# Tracing a minibinder's interface with a flavin-dependent oxidoreductase

The target was an LLM class flavin-dependent oxidoreductase from Actinomycetes.

Target sequence: MGPVAGRRRRQARRGPAPLQIEAQAVFRITDDPQPVLDAMRPTLALYIGGMGAKGRNFYNDLVRRYGFEAEAEKIQDLYLAGKKQEAEAAVPDELLRSISLIGPESHVRERIAAYREAGVTTLTITPAGATRDERAGVVEQFRAVVDRS

Starting minibinder sequence: VVDLSNYELIAFGPIVIDSRRGSRRYMVAIVRDPDGRLWYTIQDMEDPEEPIAGPFDPDSFQRVLAELAR

Nothing here was measured: every structure and every effect on binding was a computed prediction.

## The binder's N-terminal loop and sheet

The first mutant carried V2E, in the binder's N-terminal loop, where valine only grazed target R65. Our model estimated that V2E left binding about the same. Glutamate also just brushed R65 and formed no salt bridge, suggesting that the position was too peripheral to matter much. The starting design remained the incumbent, the best so far and the base for the next mutant.

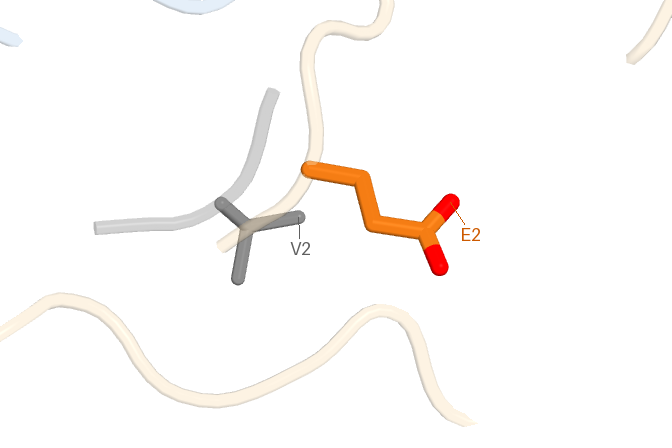
V2E, with the old side chain gray and the new one orange; target residues, blue in other close-ups, are too distant to be drawn. Here and below, any dashes link polar atoms that lie close in one sampled model; only those that persist from model to model count as bonds in the text.

The next mutant paired L4Y with Q43D. Binder L4, in the same loop, lay against target R65 and Y66, while Q43, on the binder's third strand, touched target F58. This variant bound better, according to the prediction, and became the incumbent. Tyrosine kept leucine's partners; aspartate kept target F58, added L62 and formed a salt bridge with R65. That charge pair was a plausible source of the gain, though neither swap was tested alone.

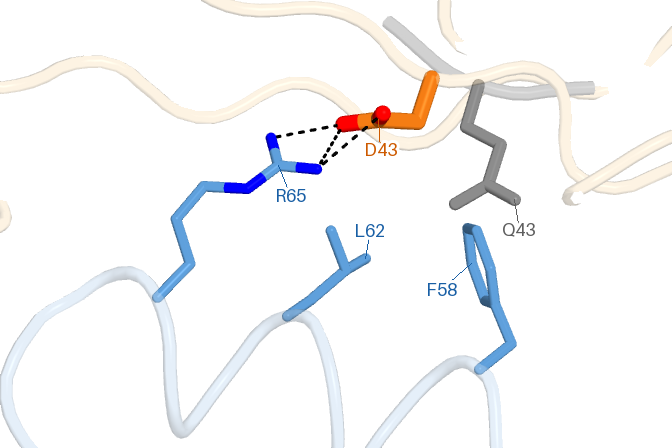
Q43D beside target F58, L62 and R65.

F12Y added a hydroxyl on the binder's first strand. The phenylalanine sat among target L62, V63, Y66, L95 and I99, its backbone hydrogen-bonded to that of target S98. F12Y greatly weakened predicted binding and was discarded. The mutant could not be placed reliably on the target. Probably this greasy pocket had little room for a longer side chain, or could not repay the cost of stripping water from a hydroxyl.

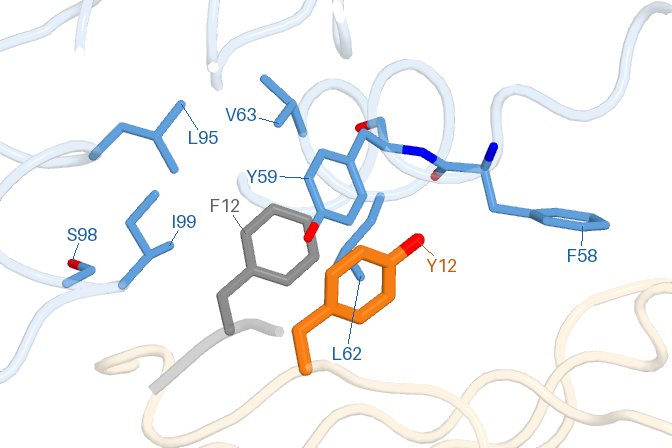
F12Y among target F58, Y59, L62, V63, L95, S98 and I99.

Farther along that strand came D18R. The aspartate rested against target Q20 and shared a backbone hydrogen bond with it. Put simply, D18R made the modelled binder stick more tightly, and it joined the incumbent. Arginine preserved both contacts and added a salt bridge to target E22. Replacing a negative charge near that glutamate with a long, positive side chain likely turned repulsion into attraction.

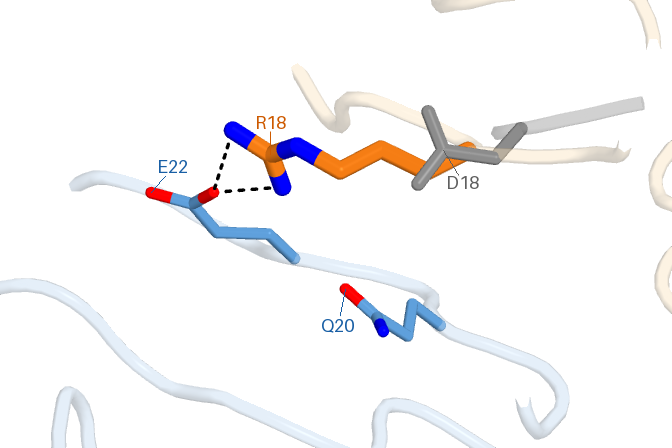
D18R beside target Q20 and E22.

## The paired strands and the binder's helix

One mutant combined Y4K, G13F, R18A and L65I. Binder Y4 lay against target R65 and Y66, first-strand G13 skimmed target Y115, R18 held target Q20 and E22, and L65, in the binder's helix, touched target I21 and G119. The computed verdict on binding: worsened, so the incumbent stood. Lysine moved to salt bridges with target E71 and E94, phenylalanine reached target A23, Y115 and V120, and isoleucine met target L19. Alanine kept none of arginine's contacts, a loss that may have outweighed those additions, although no swap could be blamed individually.

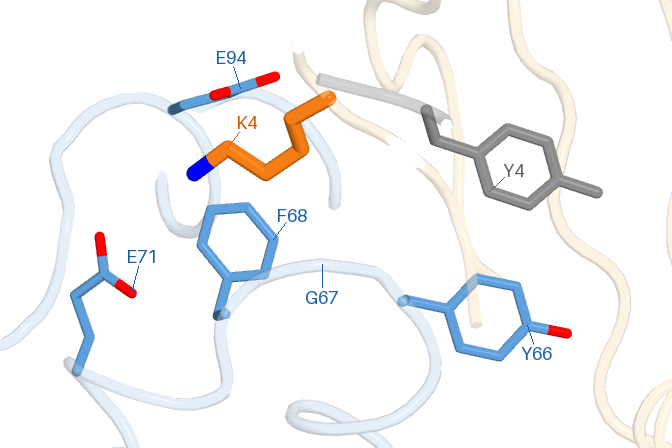
Y4K, with the old binder laid onto the new pose, near target Y66, G67, F68, E71 and E94.

I15E and R18K both altered the binder's first strand, where I15 lay across target E22 and A23 and R18 engaged target Q20 and E22. Our model estimated that the pair diminished binding, and neither was kept. Glutamate hydrogen-bonded to the backbone of target E22, but lysine found no lasting partner, and the binder shifted, losing its backbone pairing with target S98 and E22. An acid in place of a hydrophobic residue, so near a target glutamate, may have unsettled the strand; lysine may also have substituted poorly for arginine.

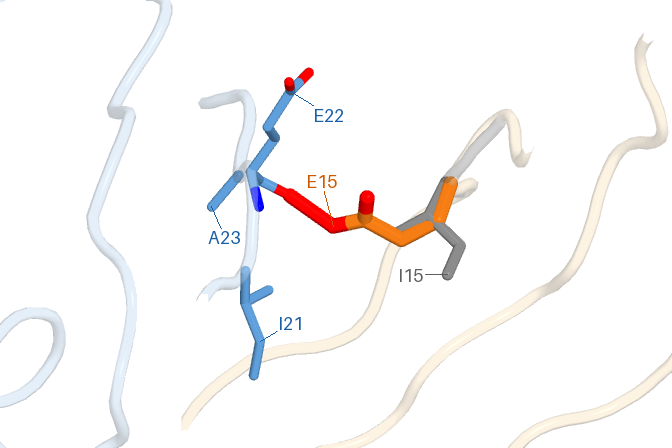
I15E, with the old binder laid onto the new pose, near target I21, E22 and A23.

Q62N shortened a side chain in the binder's helix that hydrogen-bonded to the backbone of target E117. The Q62N variant was predicted to bind worse and was set aside. Asparagine made only glancing contact with target A118 and G119. It offered the same amide on a stalk one carbon shorter, probably too short to maintain the bond.

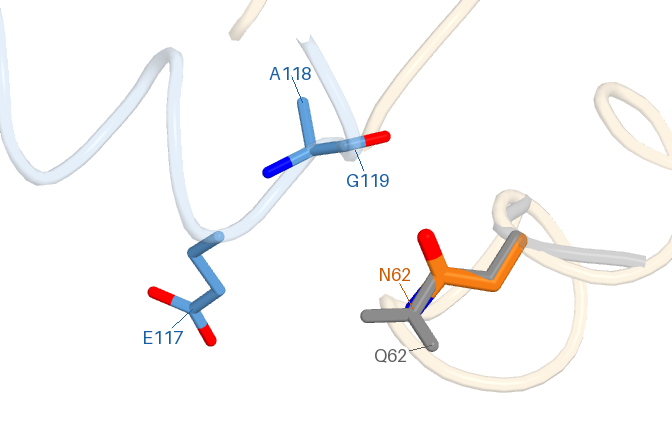
Q62N beside target E117, A118 and G119.

I17L changed the branching of a first-strand binder residue that leaned on target I21. The swap weakened modelled binding and was dropped. Leucine lost that contact and merely brushed target Q20. Shape seemed to matter here: isoleucine branches next to the backbone, which suits strands, while leucine carries the same bulk farther out.

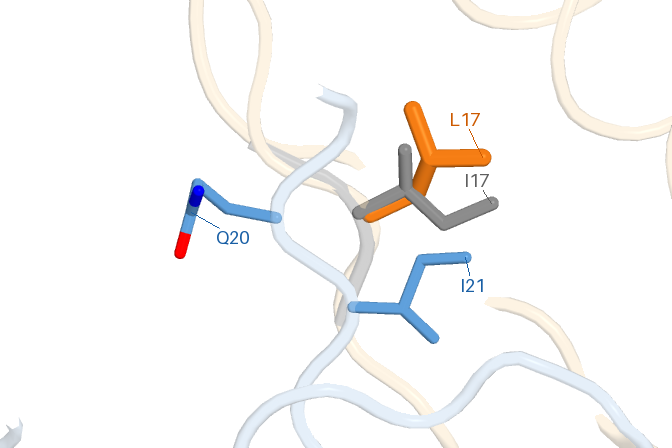
I17L beside target Q20 and I21.

I17F, Y40F, D43E and L65M came together. Binder I17 touched target I21, third-strand Y40 touched target A118, D43 engaged target F58, L62 and R65, and L65 met target I21 and G119. In short, the predicted grip became much looser, and the incumbent stayed. Binder F40 and E43 kept their predecessors' contacts, whereas F17 left target I21 for L19, and M65 touched both. Disturbed packing around target I21 would echo I17L, but the contacts did not clearly explain so large a drop.

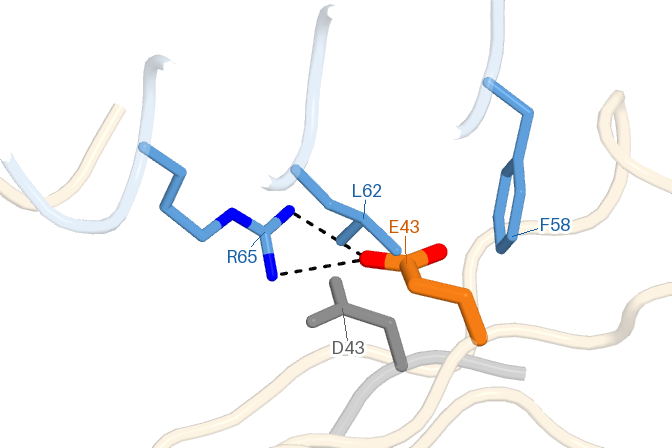
D43E beside target F58, L62 and R65.

## The rim and the hydrophobic patches

R20K replaced a binder loop arginine that had no persistent contact with the target. The predicted verdict on binding: steady, leaving the incumbent in place. Lysine found no partner either, and keeping the same charge outside the interface presumably changed little.

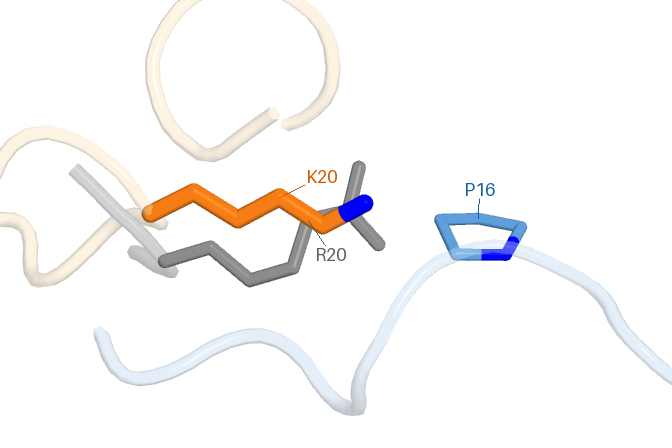
R20K near target P16.

F12Y was then combined with L65F. In this incumbent, binder F12 nestled against target L62, V63 and I99, and binder L65 against target I21 and G119. Our model estimated that the pair sharply diminished binding, and both were discarded. No dependable bound arrangement emerged. Because F12Y had done the same alone, tyrosine was probably sufficient cause, and the effect of L65F remained unknown.

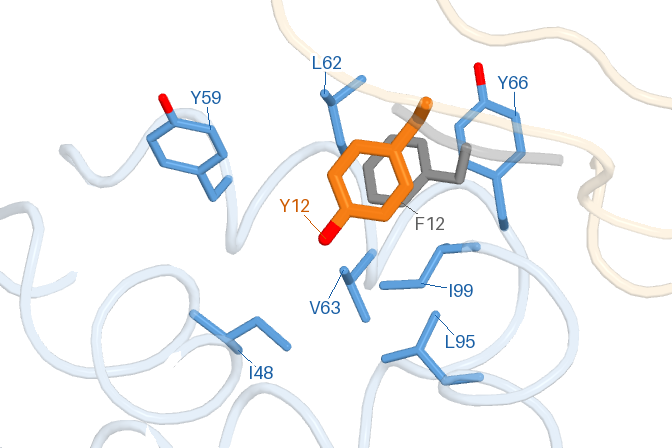
F12Y among target I48, Y59, L62, V63, Y66, L95 and I99.

A69M enlarged a residue at the end of the binder's helix, where alanine scarcely reached target L19. The A69M variant bound worse in the prediction and was not retained. Methionine settled against that leucine, but binder R18 stopped resting on target Q20, and binder P58 and Q62 lost target E117. Other contacts formed, so the extra bulk may have nudged the binder into a less favorable fit.

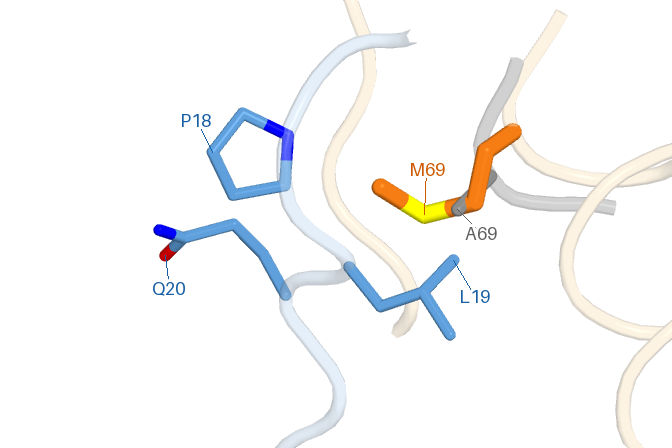
A69M beside target P18, L19 and Q20.

Another mutant carried R18G, D43N, A66S and A69T. Binder R18 and D43 formed salt bridges with target E22 and R65, respectively, while both helix alanines grazed target L19. Together the swaps greatly weakened predicted binding, and none was kept. Glycine only skimmed target Q20, and asparagine retained just target F58; serine still grazed target L19, and threonine pressed against it. Losing the salt bridges was a likely cause, perhaps compounded by glycine's flexibility in a strand, but these effects could not be separated.

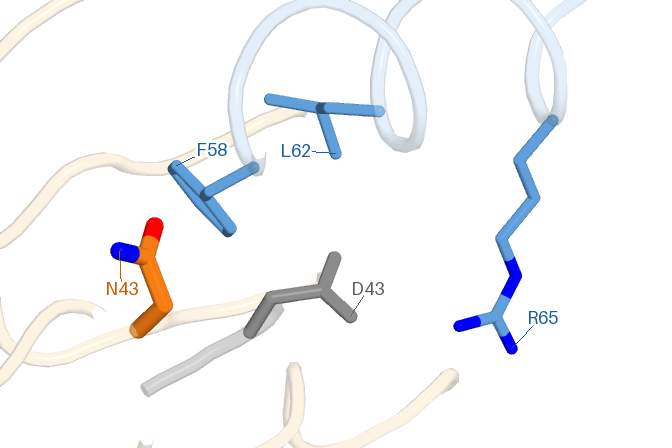
D43N beside target F58, L62 and R65.

I30T altered the binder's second strand, where isoleucine covered A114 and Y115 on a target helix. Put simply, I30T made the modelled binder stick far less tightly, and it was rejected. No trustworthy placement was found, so there were no new contacts to inspect. Threonine kept the branching but was smaller and more polar, suggesting that this patch needed hydrophobic cover.

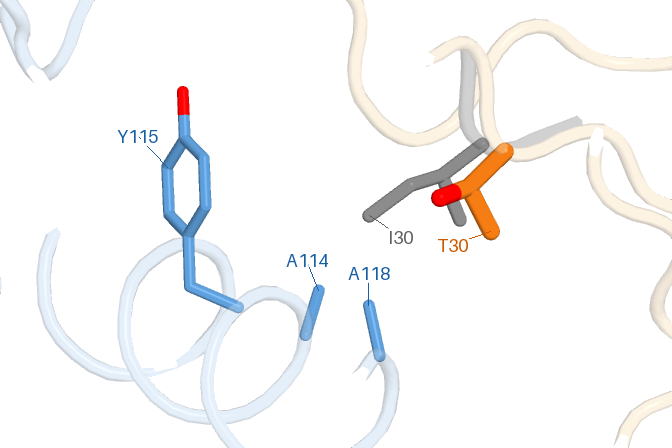
I30T beside target A114, Y115 and A118.

A69W returned to the binder's helix end and its faint contact with target L19. The computed verdict on binding: worsened, so alanine stayed. Tryptophan lay against that leucine, while packing was lost between binder R18 and target Q20, and between binder L65 and target G119. As with methionine, a contact gained at the rim apparently came at a price elsewhere.

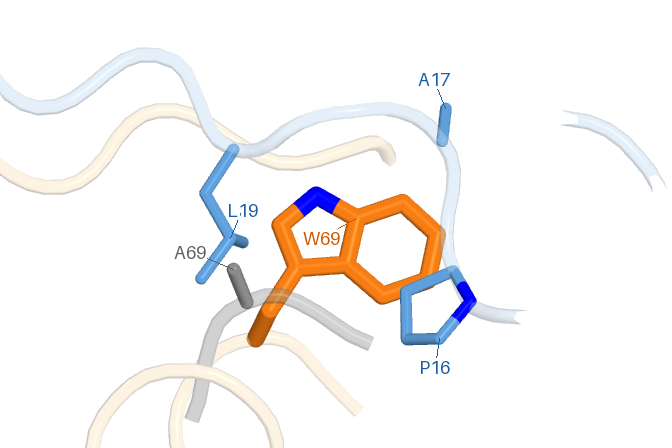
A69W beside target P16, A17 and L19.

F12L replaced the binder's aromatic ring among target L62, V63 and I99 with a smaller aliphatic group. Our model estimated that F12L greatly boosted binding, and the mutant became the incumbent. Leucine retained the backbone hydrogen bond to target S98 and the contact with target I99, but added nothing, so contacts alone did not explain the gain. Taken with F12Y, the result suggested a tight hydrophobic pocket that held leucine with less strain than a ring.

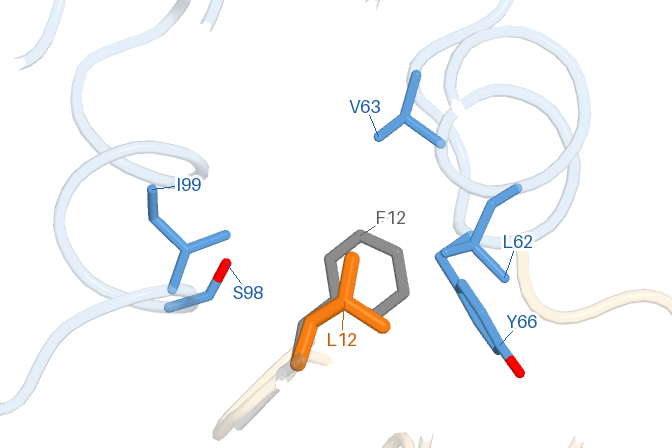
F12L among target L62, V63, Y66, S98 and I99.

## Across the binder's sheet and helix

V16I, V28L, Q62N and A66R were tried together. Binder V16 paired its backbone with target E22, and second-strand V28 had no stable target partner. In the binder's helix, Q62 engaged target E117 and A118, and A66 brushed target L19. This variant was predicted to bind better, and all four swaps entered the incumbent. Isoleucine kept the backbone bond and also leaned on target E22, leucine reached target Y115, arginine lay against target L19, and asparagine lost touch with the target. Since Q62N alone had been unfavorable earlier, the added packing may have carried it along.

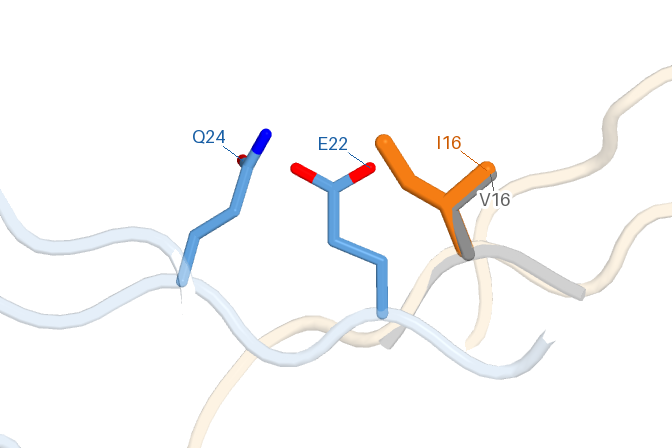
V16I beside target E22 and Q24.

I15K, R18H, Y40M and D43E spanned the binder's sheet. Binder I15 covered target I21, E22 and A23; R18 paired with target Q20; Y40 touched target A118; and D43 engaged target F58 and R65. The combination greatly weakened predicted binding and was discarded. Methionine and glutamate preserved the old contacts, but lysine only skimmed target Q20 and E22, and histidine had no lasting partner. The binder shifted and lost backbone bonds to target S98 and Q24. The resemblance to the I15E and R18K mutant pointed toward the first-strand swaps, without isolating either.

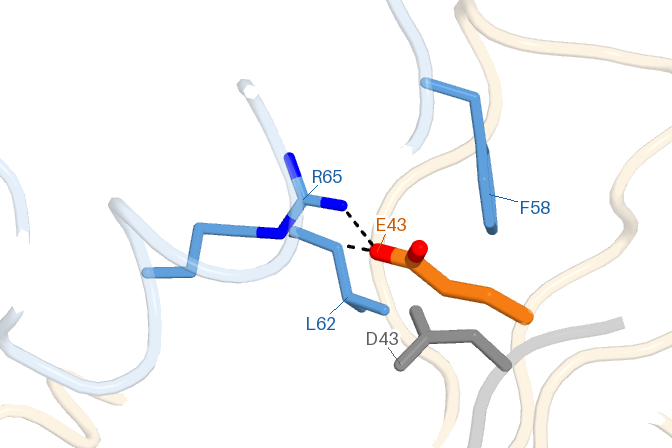
D43E near target F58, L62 and R65.

## The whole interface

The best design carried L4Y, F12L, V16I, D18R, V28L, Q43D, Q62N and A66R, and was predicted to bind far better than the start.

Final sequence: VVDYSNYELIALGPIIIRSRRGSRRYMLAIVRDPDGRLWYTIDDMEDPEEPIAGPFDPDSFNRVLRELAR

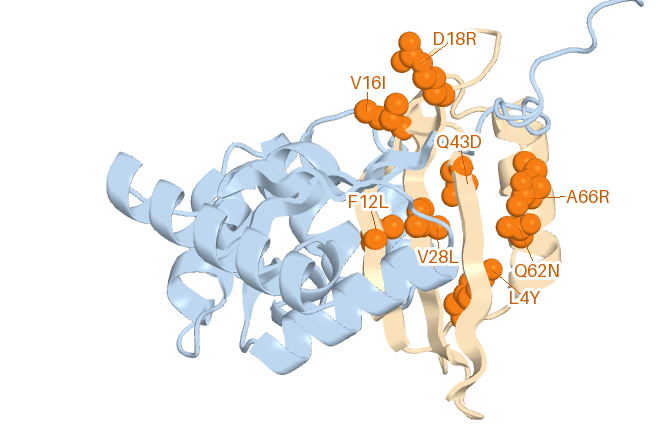
The final complex, with the target pale blue, the binder pale orange and side chains that differ from the start as orange spheres.

The predictions favored a binder whose first strand made backbone hydrogen bonds with target Q20, E22, Q24 and S98. Along that strand, single swaps supported leucine over an aromatic ring at position 12, isoleucine over leucine at 17, and arginine over aspartate at 18, although the arginine's salt bridge to target E22 was absent from the final model. Combined swaps suggested keeping position 15 hydrophobic.

Elsewhere on the binder, they favored hydrophobic isoleucine at 30, against target A114, and, less certainly, aspartate at 43, opposite target R65. Binder Y4, L9, A29, V31 and T41 surrounded target Y66, binder M27 and M45 covered target F58, and binder A11, L28, Y40 and F61 met target Y115 or A118.

The predictions argued against hydroxyl-bearing replacements at binder positions 12 and 30, bulky residues at 69, shortening Q62 on its own and, tentatively, charge at 15. Side chains that fitted the hydrophobic patches and preserved the strand pairing generally fared better than those that simply reached more of the target.